Redesigning a nanobody against a luciferase domain-containing protein

The target is a luciferase domain-containing protein from Bacillales, or possibly one domain of it: MKQSKRDFLMEQLLLWPGVTVQPHRFGGDEFVLDGKEIGHLHGDHLVDLMLTKPVRDRVVEAGLASPHHIYPDSGWVSVYLKTTEDVKQAIELLRMNYERIEKSRKA

The starting nanobody, numbered sequentially rather than by an antibody scheme, is: EVQLVESGGGLVQPGRSLTLSCAASGSTFRYPYDGWYRQAPGKQRELVAAILLSRTGYADSVKGRFTISRDNAKNSIYLQMNSLRPEDTALYYCARIDVLGSGPLYWGQGTQVTVSS

Co-folded model of the target and the binder:
């Protein structure tokens, strides 16, 4: 059976120590570490995550992710999951956020 | 603290190629955003190419002609510039930001590329 992009992404993130999943308030799956959101997944097609504003601005300027259509001046970016490569790249960005949260705990 | 030093600029004829290098020293970052930017006289500095993790992005004006790459072992960033045009003439800067930190965007001093007959 072919695994969905959602199921694959969920499986990968749940391997990371301390990661839990809860329903996101607008539908979908929210990934959490230590009470802080790593990012969230809408169905099988879209990951949203928050970056710091300076990083978000550079990432959007370079076309490395899309601005959030509701909060375009925020740190939110959107990664659309059209291919398996898109899923891998979304996981990489989520990993950055996981490590940012993990680093702030240890400080 | 990061220091960035660009090299590889020069005077070349249209249609030729040039490779820019940016050597980073000082602190190493686990998740660096690296970019090449350029500024022609009288113009604003503009993004040319960027790399974060496995993702790369390019300005439309250079797509298919320029390639950004990074060598983490050498802490170096490269810009391969093929099929150079007179409008590519500019001072080229590399820039780096630590995605995990709150530090500033770091800039190099620039290297001049001049494309002329």
């Amino acid at each position: 059976m072919k695994q969905s992009k959602r199921d694959f992404l969920m499986e990968q993130l749940l391997l990371w120590p301390g990661v839990t999943v809860q329903p996101h308030r607008f539908g979908g799956d929210e990934f959490v570490l230590d009470g802080k959101e790593i990012g969230h997944l809408h169905g099988d097609h879209l990951v949203d995550l928050m970056l710091t504003k300076p990083v978000r601005d550079r990432v959007v300027e370079a076309g490395l992710a899309s601005p959030h259509h509701i909060y375009p001046d925020s740190g939110w970016v959107s990664v659309y999951l059209k291919t398996t490569e898109d899923v891998k790249q979304a996981i990489e960005l989520l990993r950055m956020n996981y490590e940012r949260i993990e680093k702030s705990r240890k400080a | 603290e990061v220091q960035l030093v660009e090299s590889g600029g020069g005077l070349v004829q249209p249609g030729r190629s040039l490779t820019l290098s940016c050597a980073a020293s000082g602190s190493t970052f686990r998740y660096p955003y690296d970019g090449w930017y350029r500024q022609a006289p009288g113009k604003q500095r503009e993004l040319v190419a960027a790399i974060l993790l496995s993702r790369t992005g390019y300005a439309d004006s250079v797509k298919g002609r320029f390639t950004i790459s990074r060598d983490n072992a050498k802490n170096s960033i490269y810009l391969q510039m093929n099929s150079l045009r007179p409008e590519d003439t500019a001072l080229y800067y590399c820039a780096r930001i630590d995605v995990l930190g709150s530090g500033p965007l770091y800039w190099g001093q620039g290297t001049q590329v001049t494309v002329s007959s």

All structures and binding effects here are computed, so however plausible they look, none has been measured.

The first design, L52Y in the nanobody's CDR2, ranks far lower than the starting sequence, our initial reference. L52 rests against the target's M96, whereas with tyrosine no reliable binding arrangement emerges. The larger, more polar ring may not fit this greasy spot.

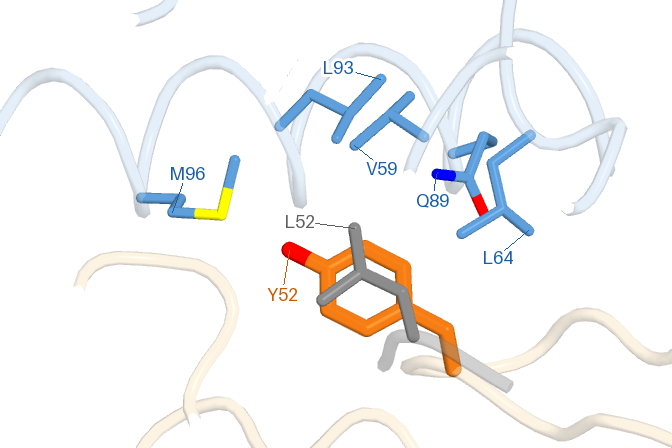
L52Y near target residues L64, L93 and M96, with the old side chain in gray, the new one in orange and the target's residues in blue. These views use one predicted model apiece and draw its polar contacts as dashes; the description keeps to bonds found in a majority of the models.

Y31F, in CDR1, is predicted to diminish binding. The ring still lies against the target's M96 and E99, but removing the hydroxyl removes a hydrogen bond to E99. That probably matters, although the binder's Y33 and R55 also lose touch with target L64.

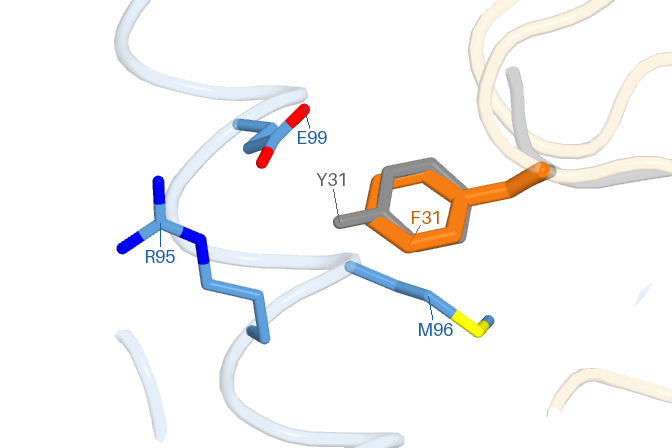
Y31F beside target residues R95, M96 and E99.

L52V + R55E, both in CDR2, is predicted to be severely damaging, and the nanobody has no dependable placement. Valine shortens the side chain that reached the target's M96, while glutamate reverses the charge of an arginine that hydrogen-bonded to target Q89 and the L64 backbone. Either swap could be responsible.

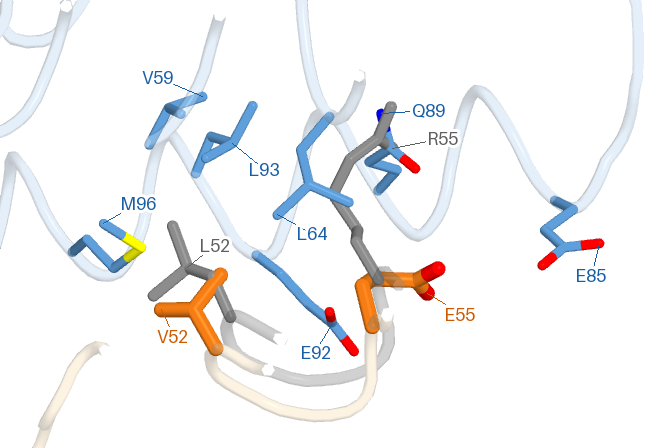
L52V + R55E with target residues L64, Q89, E92 and M96.

V99M, in CDR3, is predicted to be tolerated but no better, so the reference stays. Methionine keeps valine's contacts with the target's V55 and M96 and also reaches V59. Other contacts come and go around it, perhaps cancelling any benefit.

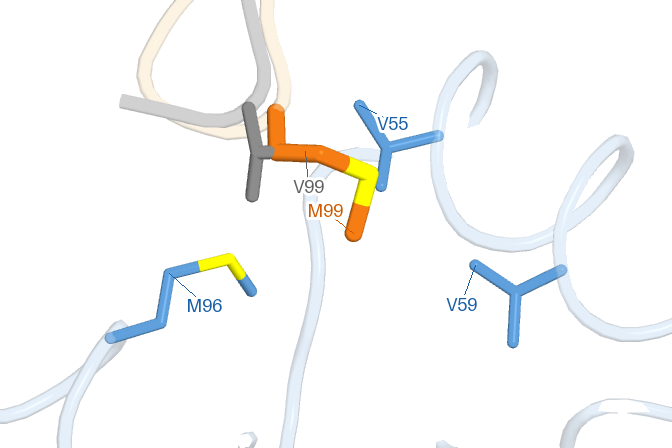
V99M among target residues V55, V59 and M96.

R30T + R55Y comes out far behind in the prediction. In CDR1, threonine gives up R30's salt bridge with the target's E99. In CDR2, tyrosine still touches target Q89 but loses arginine's hydrogen bonds to that residue and the L64 backbone. Both swaps remove polar interactions, so neither can be singled out.

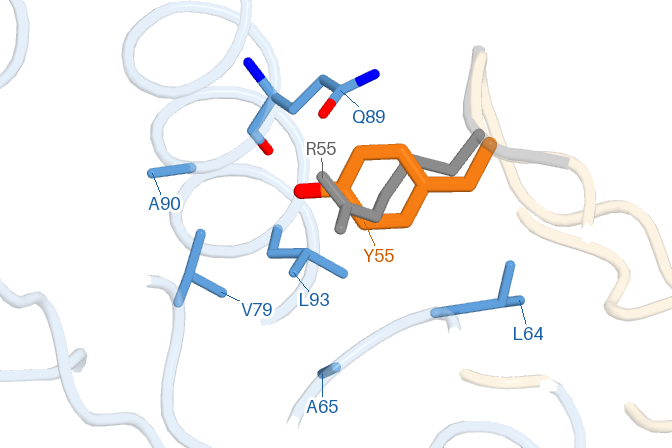
The R55Y swap near target residues L64, Q89 and L93.

S54Y, in CDR2, ranks about level with the reference and is not kept. Serine's hydrogen bond to the target's E92 gives way to a ring lying against K88 and E92, plus a backbone bond to Q89. The binder's R55 trades its bond to target Q89 for a salt bridge with D86, in what looks like an even exchange overall.

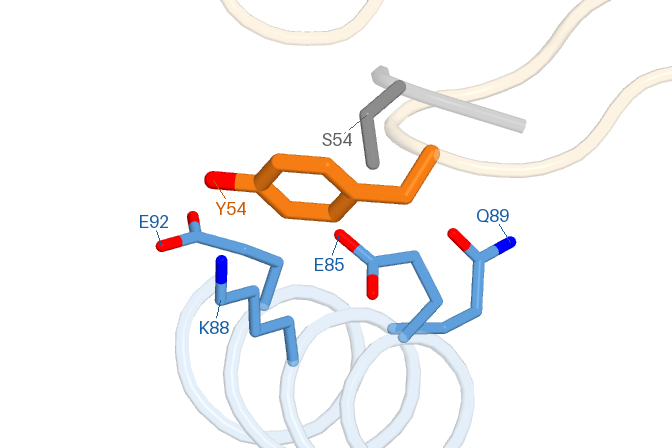
S54Y beside target residues K88, Q89 and E92.

Y33N, in CDR1, is predicted to destabilize the complex greatly. Tyrosine leans on the target's R58 and L64, and asparagine yields no convincing bound structure. A small polar side chain probably cannot replace the ring's broad surface.

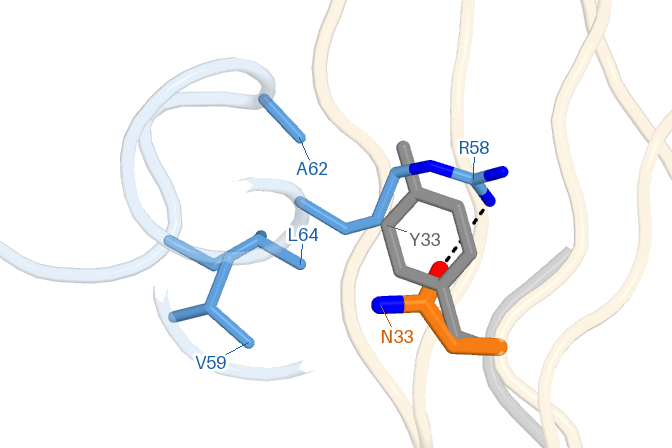
Y33N with target residues R58, V59, A62 and L64.

I97M, in CDR3, is predicted to boost binding and becomes the reference. Isoleucine touched the target's P54, while methionine lies against V55 and R58. The binder's G101 also gains a backbone hydrogen bond to target T52, and its L105 meets target R58. A flexible, unbranched side chain may let the loop settle more closely along this helix.

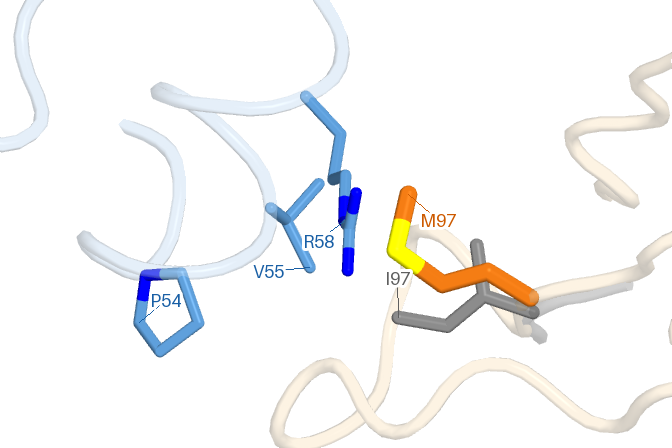
I97M next to target residues P54, V55 and R58.

G57A, in CDR2, ranks lower than this new reference. Glycine only grazed the target's A62 and L64, and the added methyl now presses on L64. The binder's R55 loses its bond to the backbone there, though it gains a salt bridge with target D86. Even a methyl may be enough to shift this loop unfavorably.

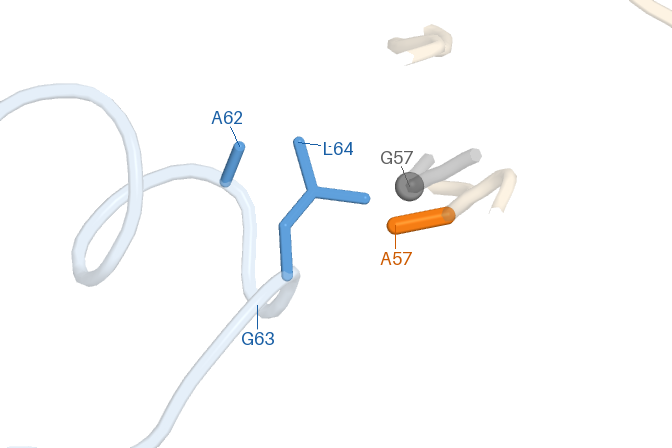
G57A near target residues A62, G63 and L64.

R55N comes out behind in the prediction. Asparagine still touches the target's Q89 and finds a hydrogen bond to E92, but arginine's bonds to Q89 and the L64 backbone disappear. Arginine's reach, its charge or both seem useful beside this acidic part of the target.

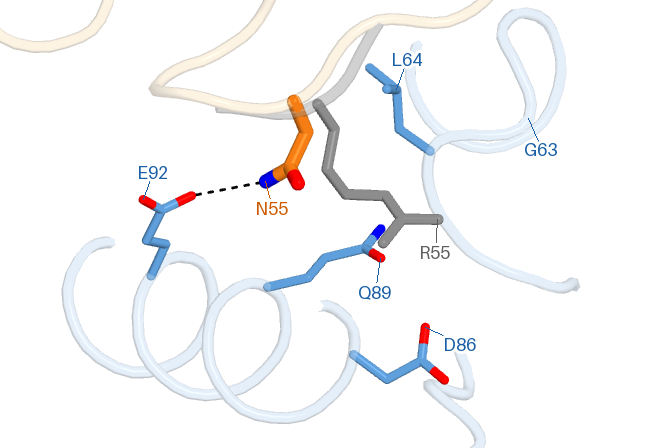
R55N with target residues L64, D86, Q89 and E92.

L52D is predicted to be highly damaging, leaving no trustworthy model of the complex. In the current reference, L52 only brushes the target's V59, L64 and L93. Those neighbors are all hydrophobic, however, and burying a negative charge among them is likely to be costly.

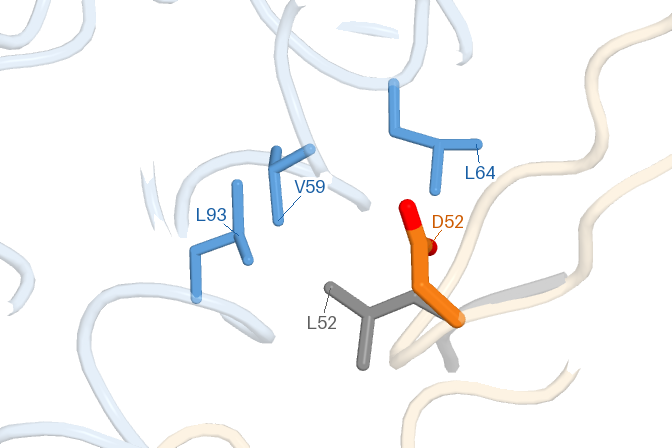
L52D laid onto the reference's pose, near target residues V59, L64 and L93.

Y33F + V99A is predicted to be advantageous, and both swaps join I97M in the reference. Phenylalanine keeps the target's R58 and L64 and adds V55 and V59, while alanine releases V55 but keeps M96. The binder's framework Y37 also gains a hydrogen bond to target R58. The smaller residue may make room for the ring, but this design cannot divide the credit.

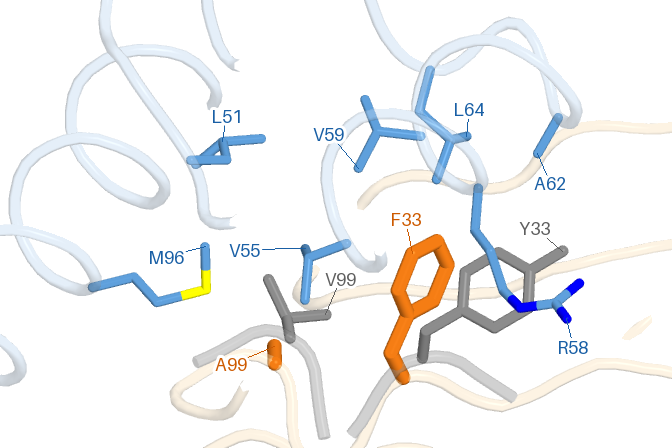
Y33F + V99A among target residues V55, R58, V59, L64 and M96.

With L53N in CDR2, the nanobody ranks higher, and the swap is carried forward. Leucine touched the target's E92 and L93; asparagine touches only E92. Meanwhile the binder's R55 moves a hydrogen bond from target Q89 to the E85 backbone. A polar side chain may suit the neighboring glutamate better, though the contacts do not clearly explain the gain.

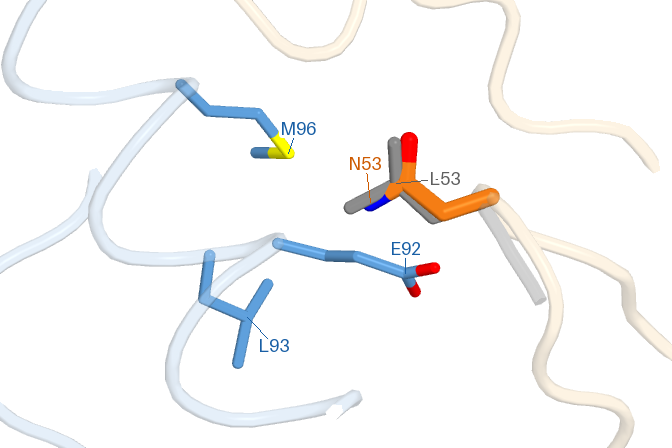
L53N beside target residues E92, L93 and M96.

F33Y, which restores the original tyrosine, comes out about even in the prediction, so F33 stays. The ring keeps the target's R58 and L64 but loses V55 and V59, along with a backbone hydrogen bond to R58. Either aromatic residue appears to serve, hinting that V99A mattered in the earlier pair.

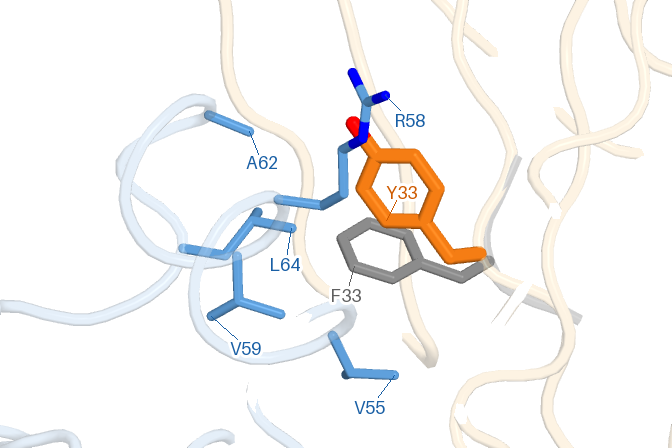
F33Y with target residues V55, R58, V59 and L64.

L52F + R96Q is predicted to diminish binding sharply, with no credible docking. L52 sits against the target's M96 in this reference, while the binder's R96, in CDR3, only skims target R58. Crowding at position 52 would echo L52Y, but R96Q may contribute too.

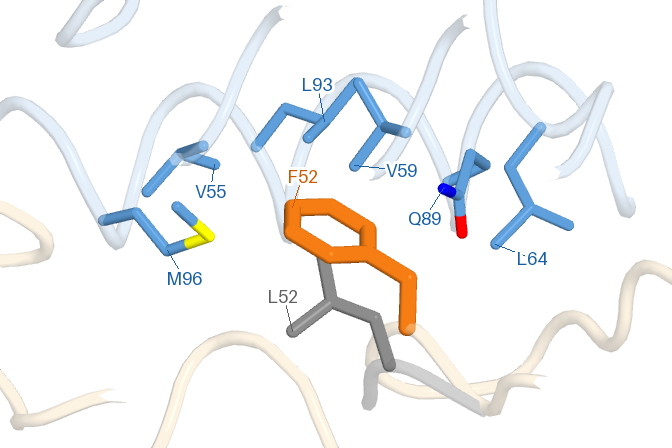
The L52F swap near target residues V59, L64, L93 and M96.

F33Y + G101Y is predicted to be neutral, leaving the reference unchanged. Y33 again gives up the target's V55 and V59. In CDR3, Y101 meets target R100 and K103 in place of glycine's backbone bond to T52, so there seems to be room for a ring but no clear reward.

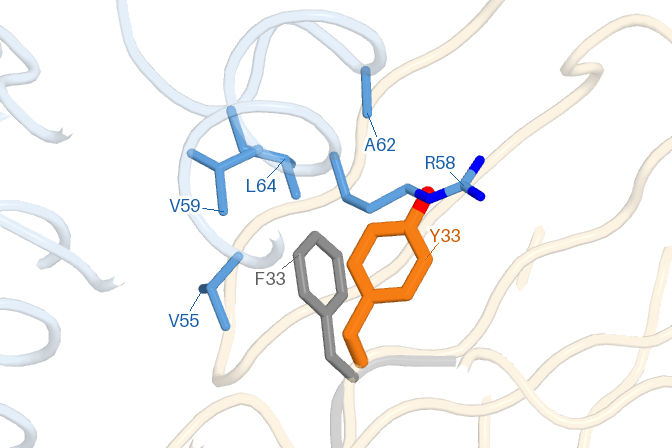
The F33Y swap beside target residues V55, R58, V59 and L64.

G57A + D98R ranks far lower, and the nanobody's position becomes uncertain. Both original residues make only glancing contact, G57 with the target's A62 and L64, and D98 with target V55. G57A was unfavorable alone and the charge reversal may disturb CDR3, but direct contacts do not explain so large a drop.

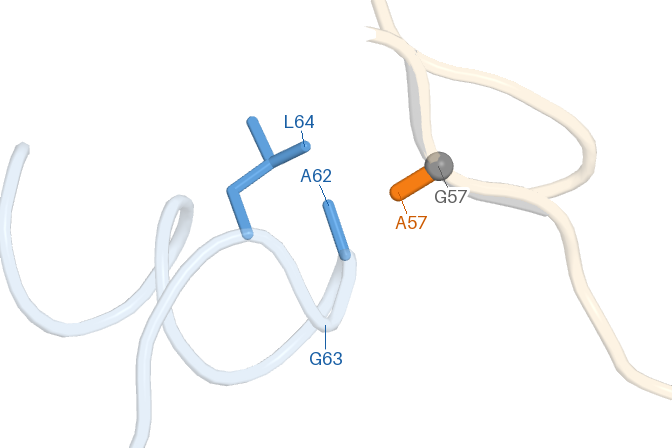
The G57A swap laid onto the reference's pose, near target residues A62, G63 and L64.

R55Y + L105Y is predicted to destabilize the complex substantially. Y55 lies against the target's E85, Q89 and E92 and hydrogen-bonds to E85, but forfeits the salt bridge with D86. In CDR3, Y105 touches target R58 as leucine did, while the binder's F33 loses its backbone bond to that residue. Losing arginine is a plausible cause, though the two swaps are not separated.

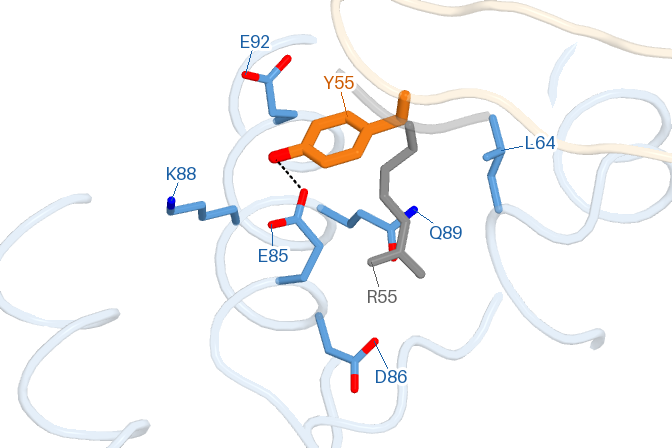
The R55Y swap with target residues E85, D86, Q89 and E92.

L100M, in CDR3, ranks about the same as the reference and is not adopted. Methionine leaves the target's M96 for E99, R100 and K103, apparently trading a hydrophobic partner for comparable contact along charged side chains.

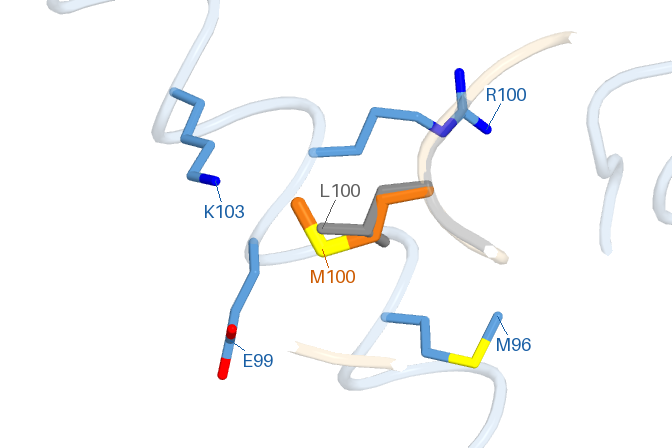
L100M among target residues M96, E99, R100 and K103.

The best design overall carries Y33F + L53N + I97M + V99A and ranks far higher than the start, with a confidently predicted interface: EVQLVESGGGLVQPGRSLTLSCAASGSTFRYPFDGWYRQAPGKQRELVAAILNSRTGYADSVKGRFTISRDNAKNSIYLQMNSLRPEDTALYYCARMDALGSGPLYWGQGTQVTVSS

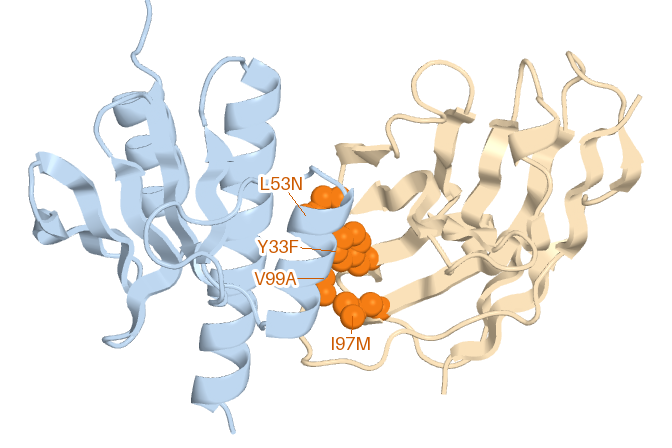
The whole final complex, with the target in pale blue, the binder in pale orange and the side chains that differ from the start as orange spheres.

The predictions favor a binder that covers the target's hydrophobic V55, V59, L64 and M96 with well-sized side chains. That means an aromatic ring at binder position 33, leucine at 52 and methionine at 97. Alanine suffices at 99, and leucine or methionine serves at 100.

Around that core, they favor polar partners: the binder's R30 and Y31 facing target E99, its N53 and S54 beside target E92, and its R55 reaching target E85, D86 and Q89. The framework takes part too, with Y37 bonding to target R58 and E61, and L47 resting on target E61 and A62.

They disfavor tyrosine or aspartate at binder position 52, a small polar residue at 33, removing the hydroxyl of Y31, replacing R55 and enlarging G57. Extra bulk at 54 or 101 appears tolerated, but added contact alone brings no predicted gain.